# Substitutions in a minibinder for the RsbRD N-terminal domain

The target is the RsbT co-antagonist protein RsbRD N-terminal domain-containing protein from Desulfobacterales.

Target sequence: MDSYEAFIAFSQSEKIKSALIWISHSLEQLSSFSAGEKQGAEKIIRTLLGMIAHETHLSRRLARGETWKEVAKHIDQAMVMIYSGVPQEATFHLTRALTQVTSISHESMSVLKEKGFFENEE

Starting binder: KKFLVALLVKKINTLLDEGKITVTNFESGGSDDPEVKKEALDALDVAKDAAKFALKLIADILGLDDDDVYDDIKDAIEDFFDDLEDKVDSYN

In silico complex, binder last:
Amino acid sequence: MDSYEAFIAFSQSEKIKSALIWISHSLEQLSSFSAGEKQGAEKIIRTLLGMIAHETHLSRRLARGETWKEVAKHIDQAMVMIYSGVPQEATFHLTRALTQVTSISHESMSVLKEKGFFENEE
Amino acid sequence: KKFLVALLVKKINTLLDEGKITVTNFESGGSDDPEVKKEALDALDVAKDAAKFALKLIADILGLDDDDVYDDIKDAIEDFFDDLEDKVDSYN
């Protein structure tokens, strides 16, 4: 992994990770909503997951990592659960996506450290 | 320099939140399923290691590798995730 690929992987993994955490919090809130509120909230959650899926596919193309393929798979599986009317089943797939994205972030940070990006230079 | 430290602090806070949501996802999605439990524990281990690594980078940037404050924060991160893992392990 070169510096360009590592920087893209770091930037994208942090963005996607934060978004997945926010979606998980949103799914937790669904149980507290009325039926009409749930319908609107699920529509927004589906829209956000679609945006995350797009970012993941972009990351796969830009960073050329096979690990992004697994992230995309887990996000798509979570999306299927929400579209199927069982959003509570999405949480397992979101946890798997988070694990993979966190691993990508950790690896990219290690590469950037090795290449001196965190060294204190004057 | 301060920018990089601020970024890494934000990364650690995000990983702590990731740990909390991982437990919530486990509790709502299948706390009686051994596969779901294993995936939750693996996710917590990955998040813990990432948070400790980010703290190590902060310490390296600031020259605090031997500082008592660094050791205290490292131990707090470990305790935080170990407590979350214990919570997941308590389900059977």
């Amino acid at each position: 992994m070169d510096s360009y690929e590592a920087f893209i992987a770091f930037s994208q993994s942090e963005k996607i990770k934060s978004a997945l955490i926010w979606i998980s919090h949103s799914l937790e809130q669904l149980s507290s909503f009325s039926a009409g509120e749930k319908q609107g909230a699920e529509k927004i959650i589906r829209t956000l997951l679609g945006m995350i899926a797009h970012e993941t596919h972009l990351s796969r193309r830009l960073a050329r990592g096979e690990t992004w393929k697994e992230v995309a798979k887990h996000i798509d599986q979570a999306m299927v659960m929400i579209y199927s009317g069982v959003p509570q089943e999405a949480t397992f797939h979101l946890t798997r996506a988070l694990t993979q994205v966190t691993s990508i972030s950790h690896e990219s940070m290690s590469v950037l450290k090795e290449k001196g990006f965190f060294e204190n230079e004057e | 320099k301060k920018f990089l430290v601020a970024l890494l602090v934000k990364k650690i806070n995000t990983l702590l939140d990731e740990g909390k949501i991982t437990v919530t996802n486990f509790e709502s999605g299948g706390s009686d399923d051994p596969e779901v439990k294993k995936e939750a524990l693996d996710a917590l281990d990955v998040a813990k290691d990432a948070a400790k690594f980010a703290l190590k980078l902060i310490a390296d940037i600031l020259g605090l590798d031997d500082d008592d404050v660094y050791d205290d924060i490292k131990d707090a991160i470990e305790d935080f995730f170990d407590d979350l893992e214990d919570k997941v392990d308590s389900y059977n």

All structures and binding effects here are computed estimates, and none has been measured.

## Trial 1

Q: Is F53R predicted to improve on the parent, the best design so far?

A: No, it is a step backward. In the binder's second helix, Phe53 rests against target His106, Met109, Ser110 and Lys113. With arginine, the complex cannot be modelled reliably. A positive charge probably sits poorly beside Met109 and Lys113.

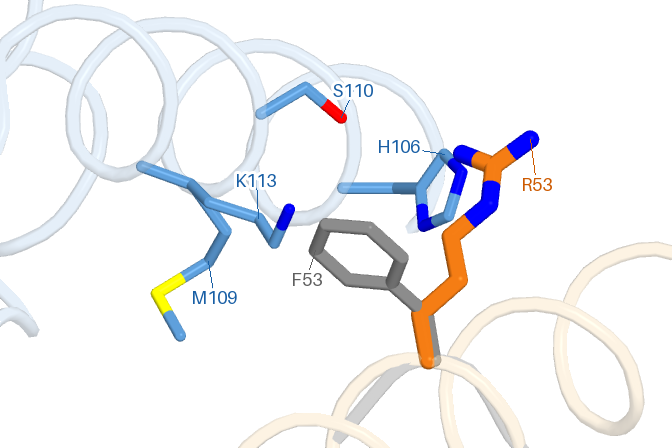
F53R overlaid on the parent's pose, with the old side chain gray, the new one orange, and target His106, Met109, Ser110 and Lys113 blue. Dashes in these pictures mark polar contacts in a single prediction; the text counts only contacts that most of the models share.

## Trial 2

Q: True or false: K1H is predicted to outperform the parent.

A: False, the two tie. Lys1, in the binder's opening loop, hydrogen-bonds to target Asn120, which histidine only grazes. That bond seems dispensable, so the parent stays.

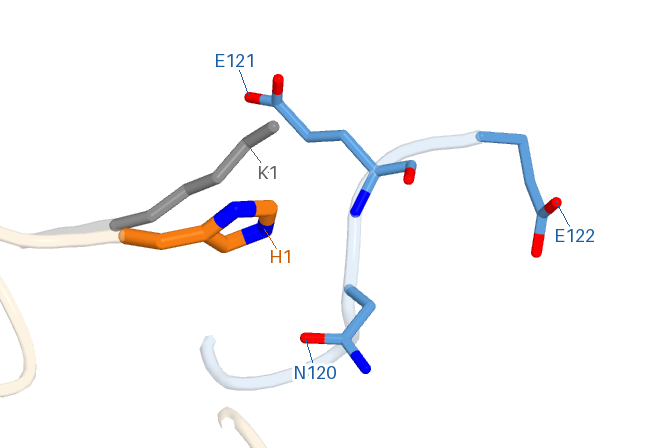
K1H near target Asn120, Glu121 and Glu122.

## Trial 3

Q: Is predicted binding increased, decreased or unchanged by E18M?

A: Increased, and this becomes the parent. In the binder's first helix, Glu18 lies against target Ile21 and Leu98 and hydrogen-bonds to Thr102. Methionine trades that bond for packing, probably suiting this greasy patch better than a charge. Binder Asn25 also switches its hydrogen bond from target Thr95 to Ser24.

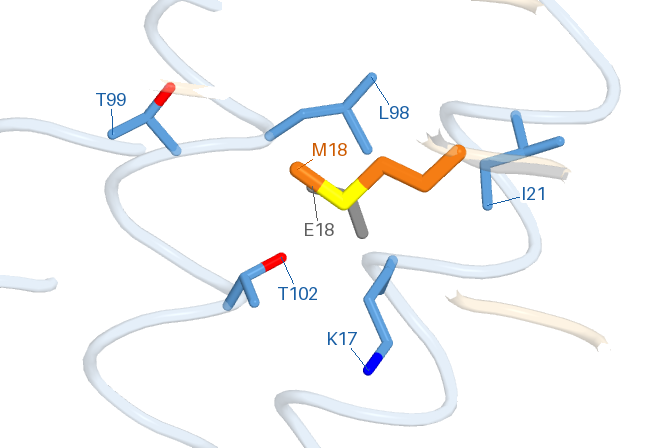
E18M among target Lys17, Ile21, Leu98, Thr99 and Thr102.

## Trial 4

Q: True or false: T24K weakens predicted binding.

A: False; it barely shifts, and the parent stays. Like threonine, lysine at this first-helix position touches target Glu28, and it adds a salt bridge. Binder Asn25, however, loses its bond to target Ser24. Competition from water may also limit the bridge's value.

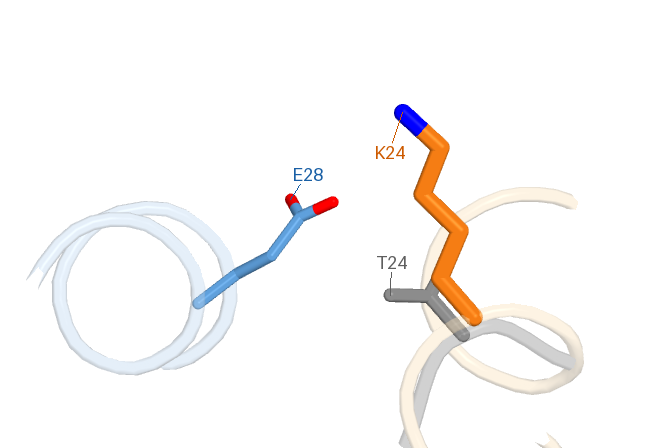
T24K beside target Glu28.

## Trial 5

Q: Is L15M+L57A expected to increase affinity?

A: No; a large decrease is expected, with no dependable binding arrangement. In the parent, first-helix Leu15 meets target Lys17, and second-helix Leu57 meets target Lys113 and Phe118. Shortening Leu57 plausibly removes useful nonpolar surface, but either substitution could be responsible.

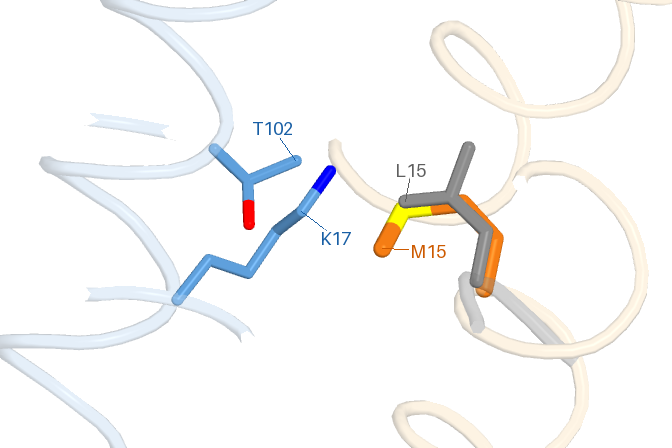
L15M near target Lys17 and Thr102.

## Trial 6

Q: Is the predicted effect of I21L+F53M on affinity positive, negative or null?

A: Negative, and the binder's placement becomes uncertain. Its first-helix Ile21 normally lies against target Ser24 and His25, while Phe53 covers the patch around target Met109. Both replacements are hydrophobic, suggesting that shape matters at one or both sites.

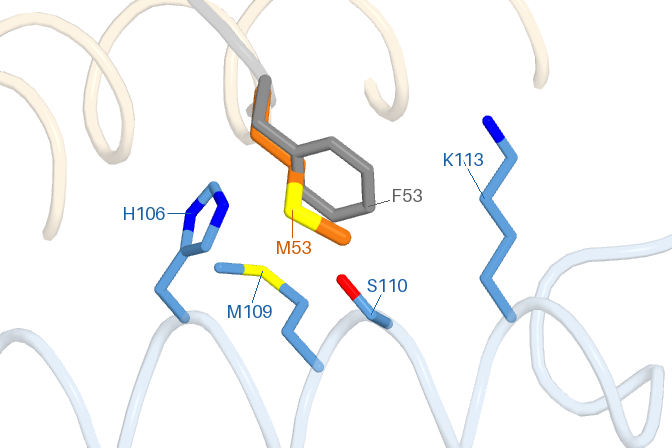
F53M beside target His106, Met109, Ser110 and Lys113.

## Trial 7

Q: Is I61G predicted to improve on the parent?

A: No, they are roughly equal, and the parent stays. Second-helix Ile61 only brushes target Phe118, and glycine only brushes target Asn120. There is apparently little to lose here.

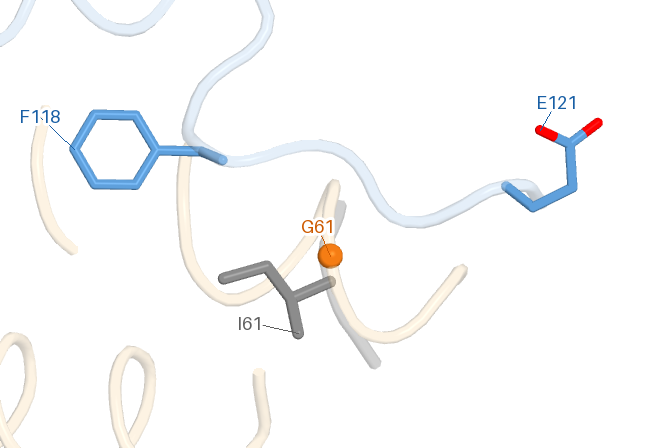
I61G near target Phe118 and Glu121.

## Trial 8

Q: True or false: V46S+F53H is predicted to outperform the parent.

A: False, it falls far short and yields no trustworthy complex. Second-helix Val46 normally sits against target Thr99 and Thr102. Serine there and histidine in place of Phe53 both make packing positions more polar, a likely cost whose shares cannot be separated.

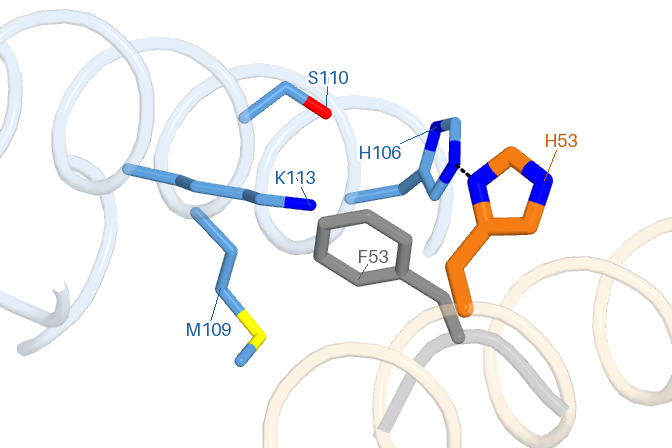
F53H beside target His106, Met109, Ser110 and Lys113.

## Trial 9

Q: Is predicted binding increased, decreased or unchanged by I21Y?

A: Decreased, sharply. Binder Ile21 fits against target Ser24 and His25, whereas the tyrosine variant finds no convincing fit. The ring may be too bulky for a site that suits isoleucine's compact, branched shape.

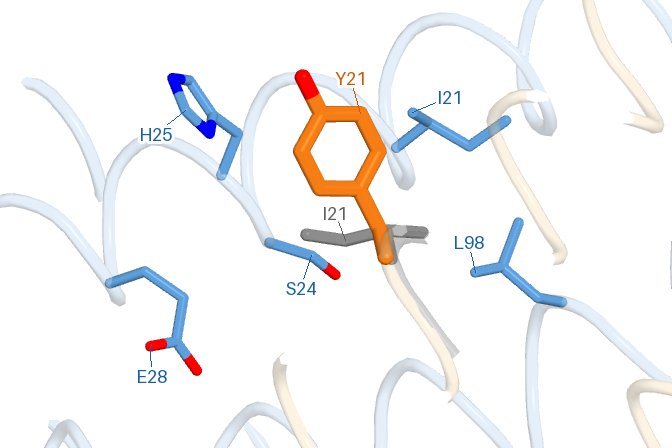
I21Y among target Ile21, Ser24, His25, Glu28 and Leu98.

## Trial 10

Q: True or false: I21K+E39D weakens predicted binding.

A: True, greatly, and the docking becomes unreliable. Second-helix Glu39 normally touches target Phe92 and forms a salt bridge with Arg96, which the shorter aspartate may struggle to reach. Lysine meanwhile puts a charge where binder Ile21 packed. Either could explain the loss.

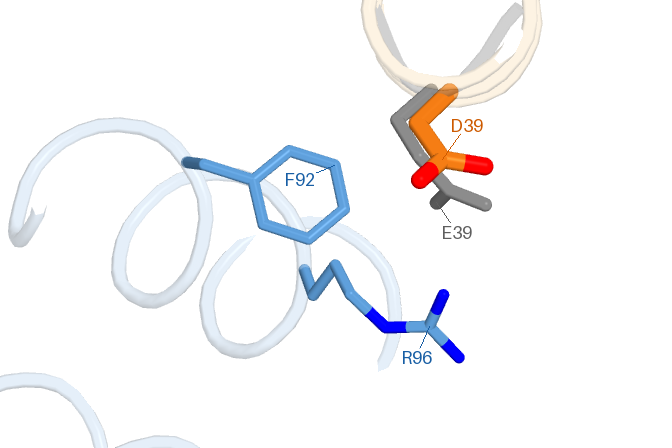
E39D overlaid on the parent's pose, near target Phe92 and Arg96.

## Trial 11

Q: Is F53Y+L57A expected to increase affinity?

A: No; a decrease is expected. Tyrosine keeps Phe53's contacts and adds a hydrogen bond to target Ser110. Alanine still touches target Lys113 but loses Leu57's hold on Phe118. The lost packing may outweigh the new bond, though tyrosine itself could be unfavorable.

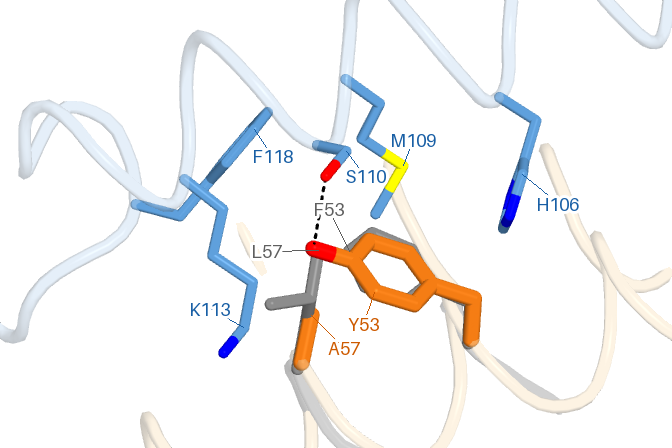
F53Y+L57A beside target His106, Met109, Ser110, Lys113 and Phe118.

## Trial 12

Q: Is the predicted effect of L4Y+L15I on affinity positive, negative or null?

A: Null, so the parent stays. In the first helix, Tyr4 keeps leucine's contact with target Phe118, reaches Phe117 and hydrogen-bonds to its backbone. Ile15 draws away from target Lys17, while binder Lys11 loses target Ser105 and Met109. Gains and losses may cancel.

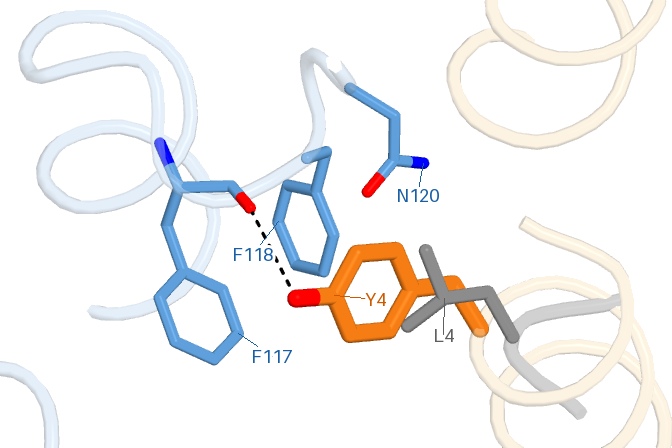
L4Y near target Phe117, Phe118 and Asn120.

## Trial 13

Q: Is K1N predicted to improve on the parent?

A: Yes, it is an improvement and becomes the parent. Lys1 no longer has a lasting contact with the target, and asparagine makes none either, so the contacts do not explain the gain.

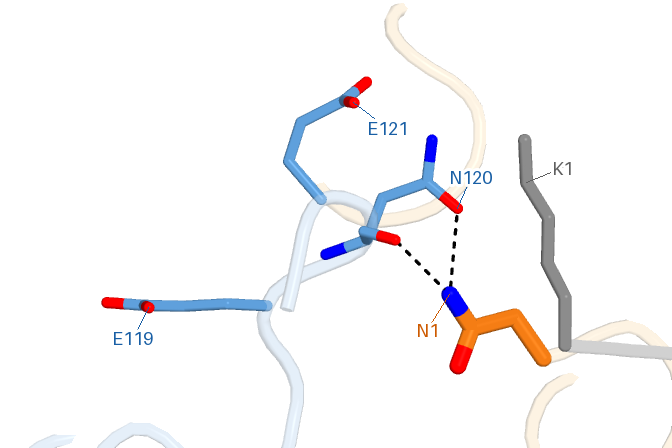
K1N near target Glu119, Asn120 and Glu121.

## Trial 14

Q: True or false: N1L is predicted to outperform the parent.

A: False, it underperforms. Leucine reaches target Asn120, unlike asparagine, while binder Asn25 loses its bond to target Ser24. A greasy side chain may gain little from such a polar loop.

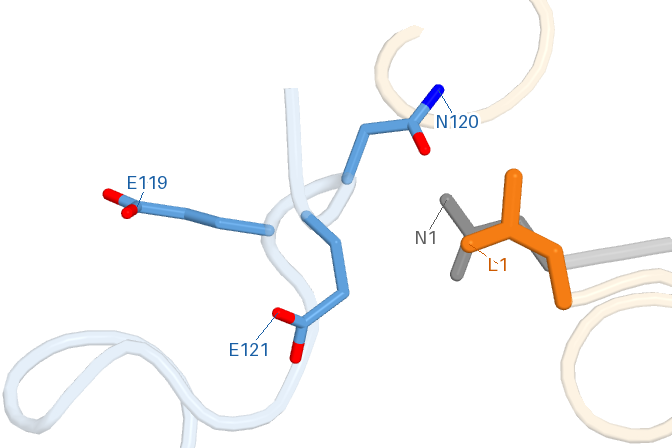
N1L near target Glu119, Asn120 and Glu121.

## Trial 15

Q: Is predicted binding increased, decreased or unchanged by N1R?

A: Decreased. Despite the glutamates in the target's nearby loop, arginine finds no more of a stable partner than asparagine does. The contacts leave this decline unexplained.

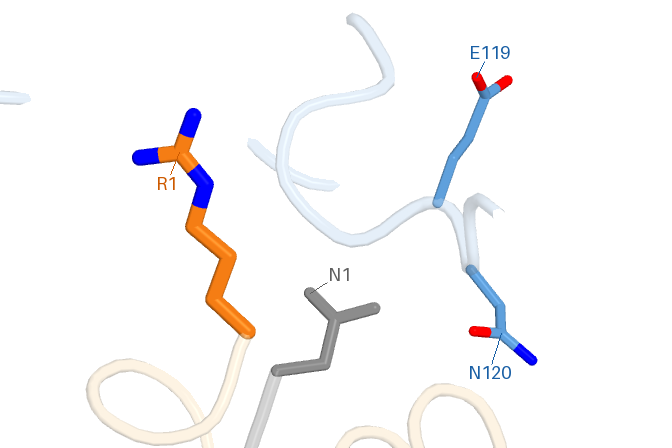
N1R near target Glu119 and Asn120.

## Trial 16

Q: True or false: F53L+D60M weakens predicted binding.

A: False, it becomes much stronger, and this is the new parent. Leu53 keeps target His106 and Met109 but releases Ser110 and Lys113. Further along the second helix, Met60 settles against target Lys113, which Asp60 hardly reached, plausibly using lysine's hydrocarbon stem.

The first helix's contacts change too. Binder Leu8 meets target Phe10, binder Lys11 hydrogen-bonds to that residue's backbone, and binder Lys10 forms a salt bridge with target Glu14. Binder Asp17 loses its bond to target His25. Neither substitution can be credited alone.

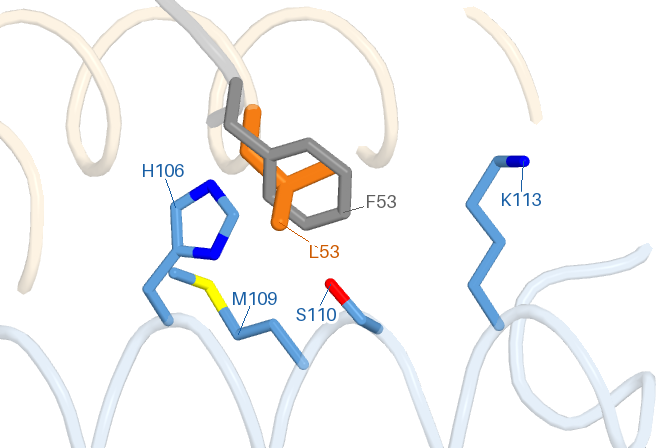
F53L beside target His106, Met109, Ser110 and Lys113.

## Trial 17

Q: Is A43Q expected to increase affinity?

A: No; a large decrease is expected. Second-helix Ala43 lightly touches target Thr95 and Thr99, and glutamine leaves no credible complex. There is probably too little room for a longer, polar side chain.

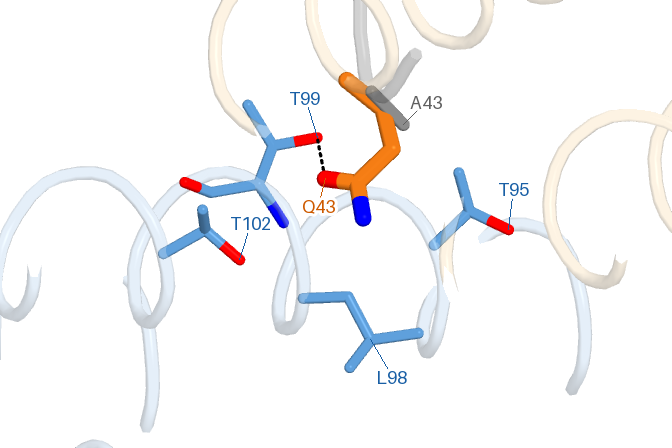
A43Q among target Thr95, Leu98, Thr99 and Thr102.

## Trial 18

Q: Is the predicted effect of V36L+L57A on affinity positive, negative or null?

A: Strongly negative. Second-helix Leu36 keeps valine's contact with target Phe92. Ala57 retains target Phe118 but loses Met109 and Lys113, and the first-helix contacts gained in trial 16 disappear. Every variant containing L57A fares worse, which points to that substitution, though it is never tested alone.

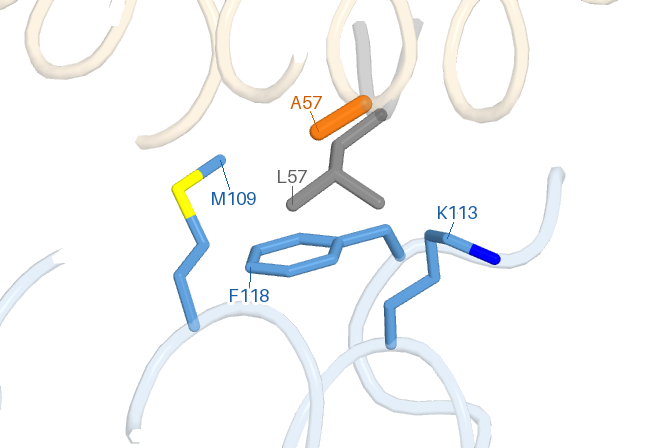
L57A near target Met109, Lys113 and Phe118.

## What the target wants

The best design comes from trial 16 and carries K1N+E18M+F53L+D60M. It is predicted to bind far better than the starting binder.

Final binder: NKFLVALLVKKINTLLDMGKITVTNFESGGSDDPEVKKEALDALDVAKDAAKLALKLIAMILGLDDDDVYDDIKDAIEDFFDDLEDKVDSYN

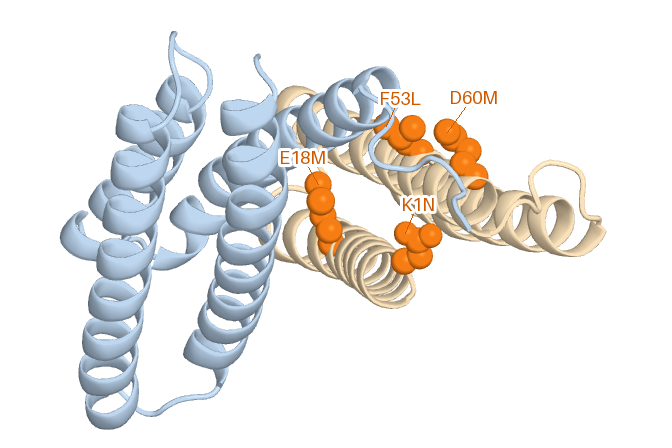
The final complex, with the target pale blue, the binder pale orange and the side chains changed from the start as orange spheres.

The predictions favor nonpolar packing along both binder helices. In the first, Met18 suits the patch formed by target Ile21, Leu98 and Thr102, and binder Ile21 is best kept against target Ser24 and His25. In the second, Val46 meets target Thr99 and Thr102, while Leu53, Leu57 and Met60 together cover target His106, Met109, Lys113 and Phe118. Evidence for these second-helix residues comes mostly from paired substitutions.

Salt bridges accompany this packing, from binder Lys10 and Lys11 to target Glu14 and from binder Glu39 to target Arg96. Adding one at binder position 24 brings no predicted gain. Asparagine is favored at position 1, for reasons the contacts do not reveal.

The predictions argue against tyrosine at binder position 21, glutamine in place of the small Ala43, arginine at 53 and, less directly, shortening Leu57.